The surface covered by the nanobody, on a KOW domain-containing protein from Clostridia, comprised several strands, their neighbouring loops and the C-terminal helix. All structures and binding outcomes described here were computed, not measured.

Target sequence: MLRRGTVVVSLKGHDQGTLMCVLGVNEKAVLVCDGRERKLSKPKSKNPKHIRPLDRYLSEEQLRTDKQIRKALKLIAEE

Starting nanobody: QVQLQESGGGLVQAGGSLRLSCAASGYTVSSGGMGWYRQAPGKEREFVAAIFRSGFTVYADSVKGRFTISRDNAKNTVYLQMNSLKPEDTAVYYCAAREDSTFKADYWGQGTQVTVSS

Folding the sequences together gives this model.
Amino acid sequence: MLRRGTVVVSLKGHDQGTLMCVLGVNEKAVLVCDGRERKLSKPKSKNPKHIRPLDRYLSEEQLRTDKQIRKALKLIAEE
Amino acid sequence: QVQLQESGGGLVQAGGSLRLSCAASGYTVSSGGMGWYRQAPGKEREFVAAIFRSGFTVYADSVKGRFTISRDNAKNTVYLQMNSLKPEDTAVYYCAAREDSTFKADYWGQGTQVTVSS
Repeated sequence: MLRRGTVVVSLKGHDQGTLMCVLGVNEKAVLVCDGRERKLSKPKSKNPKHIRPLDRYLSEEQLRTDKQIRKALKLIAEE
Repeated sequence: QVQLQESGGGLVQAGGSLRLSCAASGYTVSSGGMGWYRQAPGKEREFVAAIFRSGFTVYADSVKGRFTISRDNAKNTVYLQMNSLKPEDTAVYYCAAREDSTFKADYWGQGTQVTVSS
């Protein structure tokens, strides 16, 4: 399910293959960030067809800062 | 210094299978992320598959169900098993390694040609 906190993998673009998290969803676009190149303050809008949702989610605590996002995404890739 | 060496490419008929290998030196394949990408002439490089340090795998929609990424830690090698090949799978396939598997690849192989004839 795509919602705020959903972890995704980018399938297309210069960020293909990377983990990101969803900050918000609208009719045609998904706002994503990775806490690194796409920071919480300047997320990227992606086509839903260009991401693969994982059945993993970040909490609101984990979404508070870029550092917490990077840490949370790294844990998901490594556990 | 990290080196990634792909092998297993070649010419195959549509519907056939190939297994690509990526042997790593200077990098432990279980310590980070590994991935396969491909590029056809005149096209942008595209994501094919990734295996995360945890062993979790992700595939592009165009190959899901047909391709399988795996790794053999004892041989320090990553594989791409490609089944039910189609002419549109024709490309140079690149192995890539990511020290941080959440981020972009740090190291790339030289590529191996896969040609699928109809």

Residues were numbered sequentially along each chain, without an antibody numbering scheme. Initially, the nanobody's framework lay against target Gln16 and Arg52, CDR2 reached from target Val9 and Leu19 to the helix end, and CDR3 spanned target His14, Leu19, Arg36 and Glu37. Each variant was made from the running best and compared with it.

R53N/R98K, in CDR2 and CDR3 respectively, had a positive predicted effect and became the running best. Asn53 gave up arginine's salt bridge to target Glu78 but still packed there, and gained a backbone hydrogen bond to target Ala77. Lys98 kept the hydrogen bond to the target's Gly17 backbone. The salt bridge thus appeared dispensable.

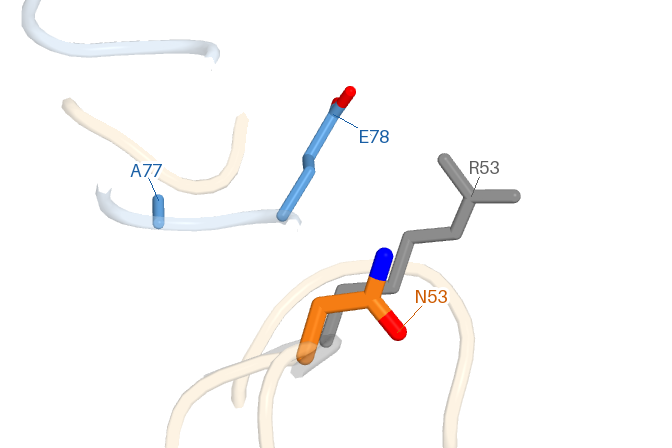
R53N near target Ala77 and Glu78, with the old side chain gray, the new one orange and target residues blue. Throughout, dashed lines are the polar contacts of just the one model drawn; some don't hold up in repeat predictions, and the text doesn't count them.

For K104P in CDR3, the predicted effect was strongly negative. Lys104 had hydrogen-bonded to target His14, packed against Asp15 and formed a salt bridge with Glu37. Proline offers neither charge nor a hydrogen-bond donor and constrains the backbone, which may explain why no reliable complex was modelled.

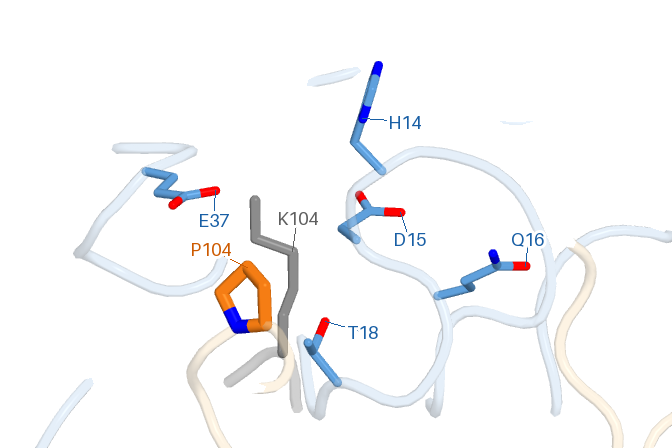
K104P near target His14, Asp15 and Glu37.

Restoring the CDR3 arginine with K98R gave a large negative predicted effect. Either side chain bonded to the target's Gly17 backbone, but framework contacts around target Gln16 rearranged and binder Thr102 lost its backbone hydrogen bond to target Leu19. The bulkier guanidinium group may have shifted the loop.

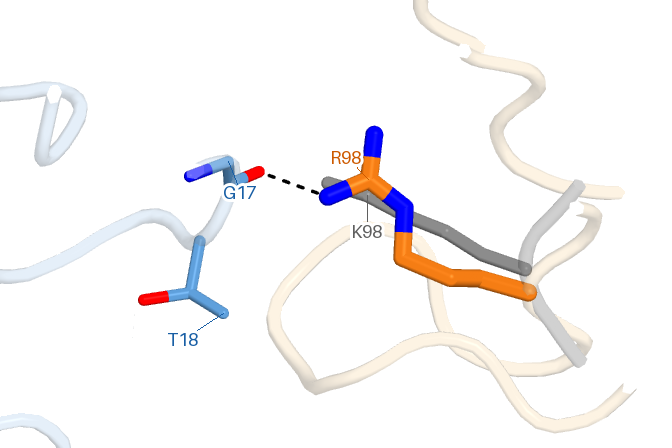
K98R beside target Gly17 and Thr18.

S54A/K104D, spanning CDR2 and CDR3, was strongly negative in its predicted effect, and the binding mode became uncertain. Ser54 had sat against target Ala77, Glu78 and Glu79. Aspartate at 104 reversed a charge that had paired with target Glu37, making repulsion plausible, although this variant alone could not separate the mutations.

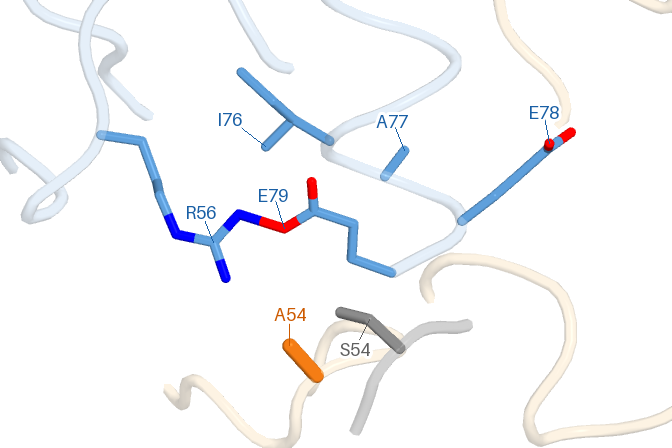
S54A at target Ile76, Ala77, Glu78 and Glu79.

The predicted effect of F56Y/K98T, also in CDR2 and CDR3, was markedly negative. Phe56 had packed against target Leu54, and Lys98 had reached the target's Gly17 backbone. With no dependable pose, either an added hydroxyl beside leucine or threonine's short reach could have been responsible.

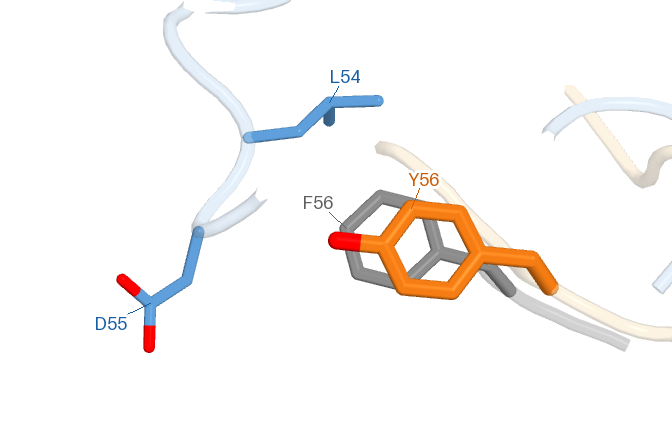
F56Y near target Leu54 and Asp55.

S54A alone produced a positive predicted effect and was carried forward. Ala54 preserved serine's backbone hydrogen bond to target Ala77 and its packing against Glu78 and Glu79, while nearby binder Phe56 gained contact with target Ile76. The hydroxyl seemed unnecessary, which pointed to K104D as the liability in the earlier pair.

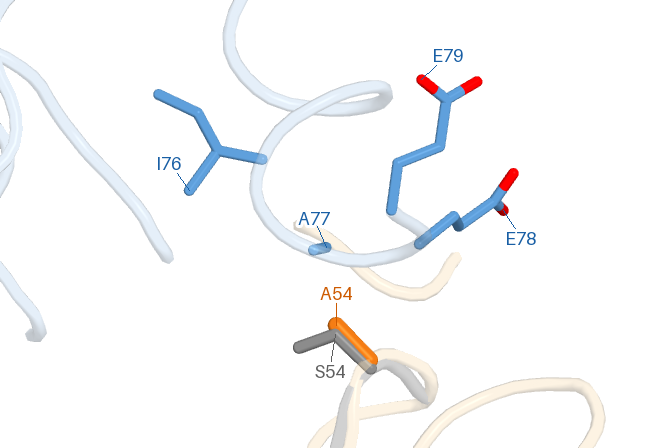
S54A beside target Ala77, Glu78 and Glu79.

With D100G in CDR3 came a strongly negative predicted effect. Asp100 had packed against target Arg36 and formed a salt bridge with it, whereas the glycine variant could not be placed confidently. Beyond removing that contact, glycine may have made the loop too flexible.

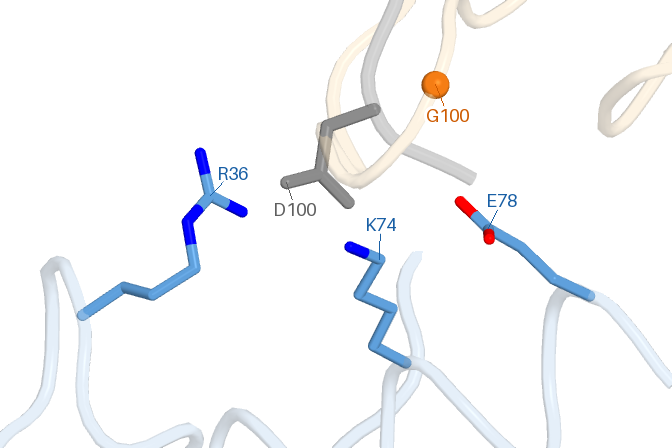
D100G near target Arg36.

T102I/F103V changed adjacent CDR3 residues, with a negative predicted effect. Ile102 touched target Arg70, Leu73 and Lys74 but lost threonine's packing and backbone hydrogen bond with target Leu19. Val103 retained only target Arg36 from a patch, including Thr18 and Glu37, that phenylalanine had covered. Both losses could have contributed.

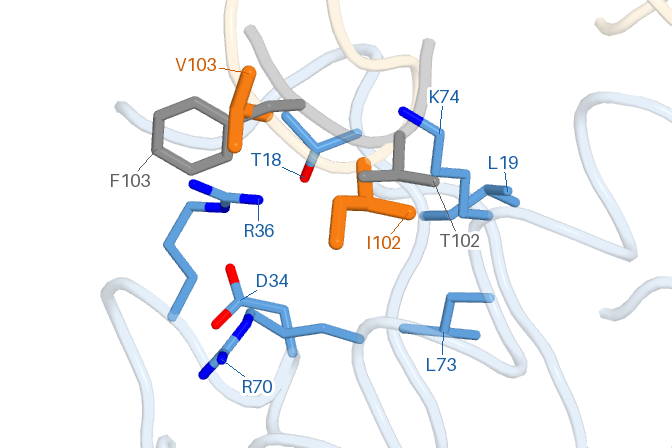
T102I/F103V among target Thr18, Leu19, Arg36 and Leu73.

For N53V/D100N, in CDR2 and CDR3, the predicted effect was positive, making it the running best. Val53 kept asparagine's backbone bond to target Ala77 and packing against Glu78. Asn100 lost the salt bridge and only grazed target Arg36, while binder Ser101 gained packing against target Glu78. These contacts did not clearly explain the gain, but suggested that glycine's earlier cost involved more than lost charge.

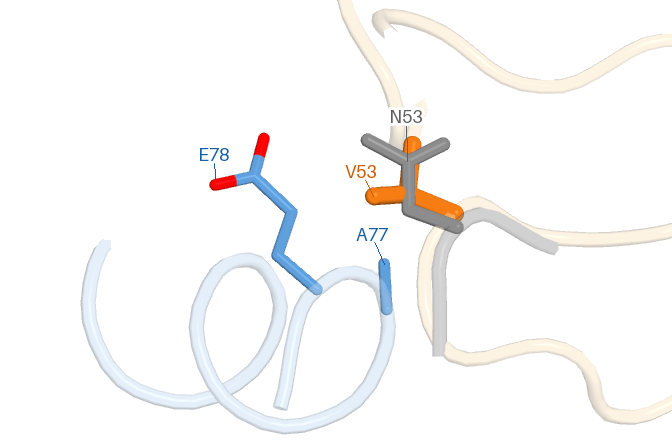
N53V beside target Ala77 and Glu78.

T102Y/F103N in CDR3 had a negative predicted effect. Tyr102 maintained threonine's contacts, including the backbone bond to target Leu19, and added target Arg70. Asn103, however, only brushed target Gly17, Thr18 and Arg36, so loss of the phenyl ring's packing was the likelier cause.

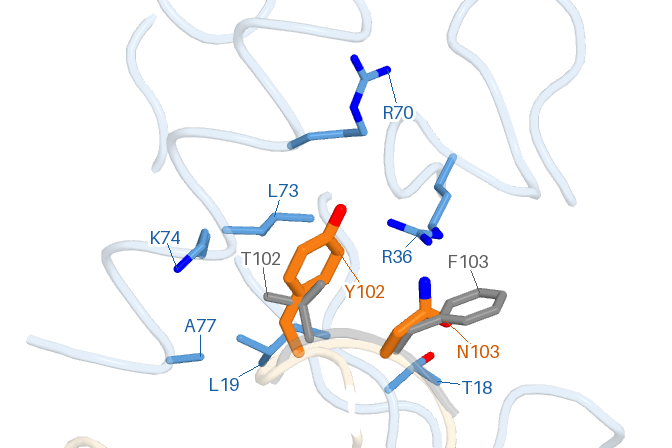
T102Y/F103N among target Thr18, Leu19, Arg36 and Arg70.

Another CDR3 pair, S101G/F103Y, showed a large negative predicted effect and yielded no trustworthy pose. Ser101 had hydrogen-bonded to target Glu78, and Phe103 had rested on target Thr18, Arg36 and Glu37. Glycine could have loosened the loop, or tyrosine's hydroxyl could have fitted poorly.

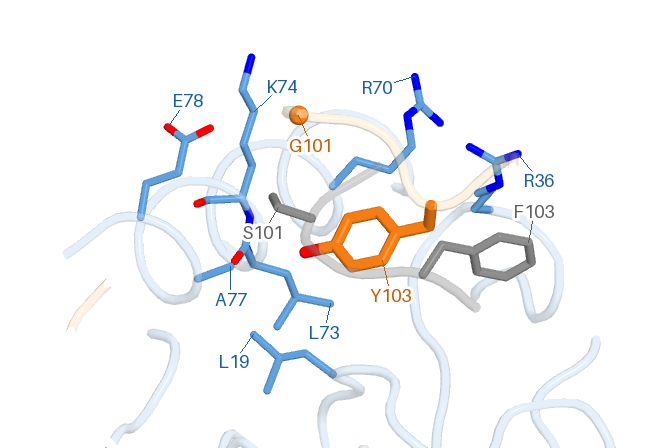
S101G/F103Y near target Arg36, Lys74 and Glu78.

The predicted effect of F52Y/N100D, in CDR2 and CDR3, was negative. Tyr52 gained a hydrogen bond to the target's Gly17 backbone, and Asp100 restored the salt bridge to target Arg36. However, position 52 no longer packed against target Val9, nor binder Thr102 against target Leu19. The new polar bonds apparently did not compensate for lost hydrophobic contact.

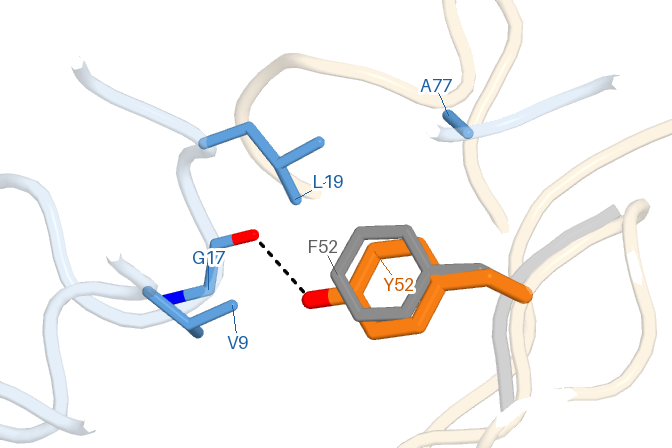
F52Y among target Val9, Gly17 and Leu19.

A54N in CDR2 carried a negative predicted effect. Asn54 kept alanine's contacts and added a hydrogen bond to the target's Ile76 backbone, but binder Phe56 lost its packing against target Ile76 and Ala77. The larger side chain probably kept that ring from the helix.

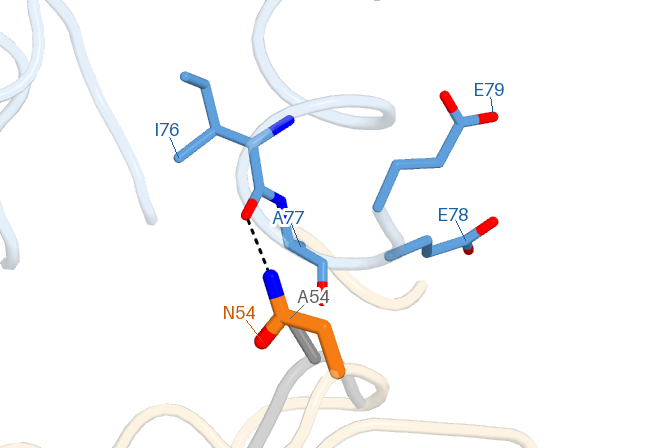
A54N at target Ile76, Ala77, Glu78 and Glu79.

F52N/F56I replaced both CDR2 phenylalanines, and the predicted effect was strongly negative. Phe52 had covered target Val9 and Leu19, and Phe56 target Leu54, Ile76 and Ala77. No convincing complex emerged, perhaps because a polar amide and a smaller branched side chain covered this hydrophobic surface poorly.

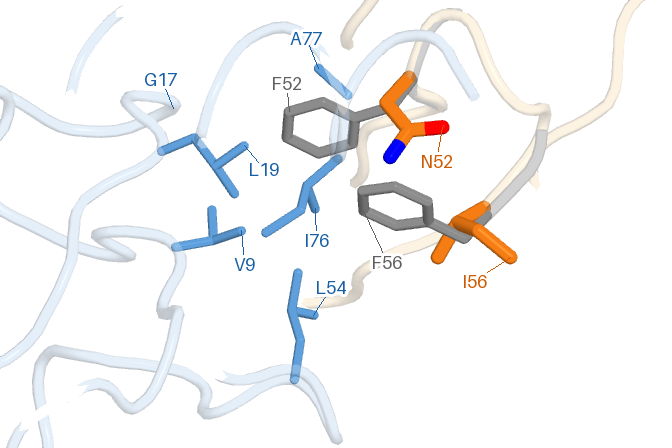
F52N/F56I, laid onto the earlier design's pose, near target Val9, Leu19, Leu54 and Ile76.

Y59K/S101E, in CDR2 and CDR3, gave a sharply negative predicted effect, leaving the pose unresolved. Tyr59 had bonded to target Arg52 through its backbone, and Ser101 to target Glu78. Each mutation introduced a charge like that of its former partner, so either might have been repelled.

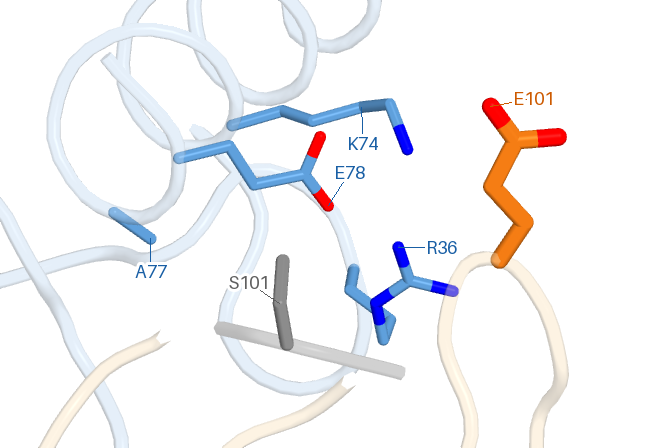
S101E, laid onto the earlier design's pose, near target Lys74 and Glu78.

For F56Y/K98E, in CDR2 and CDR3, the predicted effect was strongly negative, with no reliable placement. Glutamate could not donate lysine's hydrogen bond to the target's Gly17 backbone, and tyrosine brought a hydroxyl toward target Leu54, Ile76 and Ala77. Since F56Y never appeared without a mutation at 98, its own cost remained unknown.

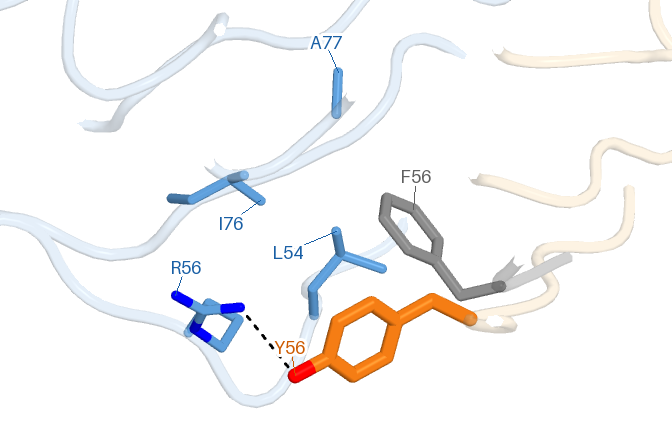
F56Y near target Leu54, Ile76 and Ala77.

A negative predicted effect followed Y59S/F103R, in CDR2 and CDR3. Ser59 retained the backbone bond to target Arg52. Arg103 lost phenylalanine's packing against target Thr18 and Glu37 and put a positive charge beside target Arg36, while binder Ser101 left target Glu78. The CDR3 mutation therefore seemed the more probable cause.

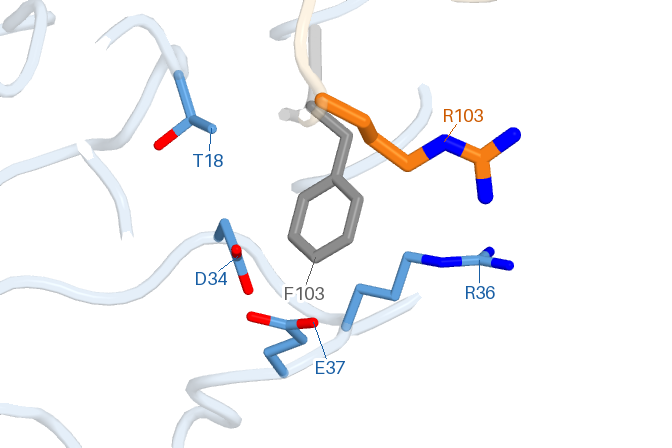
F103R among target Thr18, Arg36 and Glu37.

T102N/F103D in CDR3 had a large negative predicted effect. Asn102 reproduced threonine's contacts. Asp103 formed a salt bridge with target Arg36 but approached the like-charged target Asp34 and gave up packing against Thr18 and Glu37. This patch of mixed charge appeared to suit a neutral ring better than either charge.

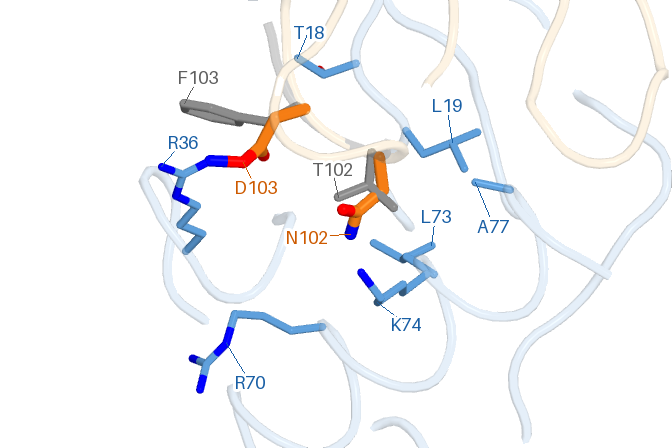
T102N/F103D among target Thr18, Leu19, Arg36 and Leu73.

The best design overall differed from the start by R53V/S54A/R98K/D100N. Their combined predicted effect on binding was strongly positive, and the interface was modelled with confidence.

Final nanobody: QVQLQESGGGLVQAGGSLRLSCAASGYTVSSGGMGWYRQAPGKEREFVAAIFVAGFTVYADSVKGRFTISRDNAKNTVYLQMNSLKPEDTAVYYCAAKENSTFKADYWGQGTQVTVSS

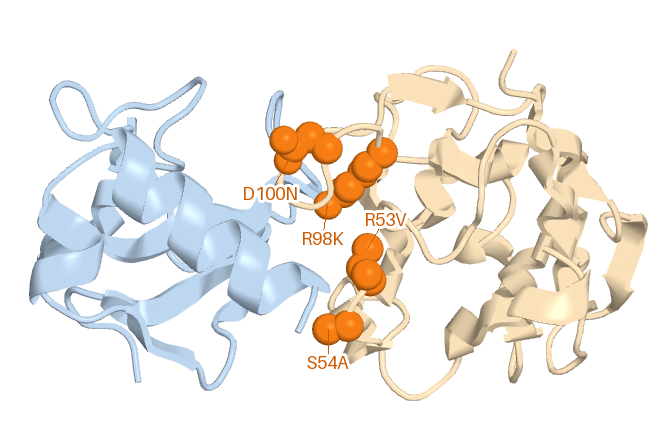
The final complex, with the target pale blue, the nanobody pale orange and side chains differing from the start as orange spheres.

Taken together, the predictions favored hydrophobic coverage of this target: binder Phe52 over target Val9 and Leu19, binder Phe56 over target Leu54, Ile76 and Ala77, and binder Phe103 over target Thr18, Arg36 and Glu37, although these rings were changed only in paired mutations. At the helix end, they favored compact, nonpolar binder residues at 53 and 54, bonded through the backbone to target Ala77. In CDR3, they favored Lys98 toward target Gly17, Lys104 toward target His14 and Glu37, Ser101 against target Glu78 and a backbone bond from Thr102 to target Leu19. Framework contacts with target Gln16 and Arg52 persisted in the final design, whereas salt bridges to target Glu78 and Arg36 were not required. The predictions argued against glycine at binder position 100, arginine at 98, proline or an acid at 104, a charge at 103, and new polar bonds gained at the expense of packing.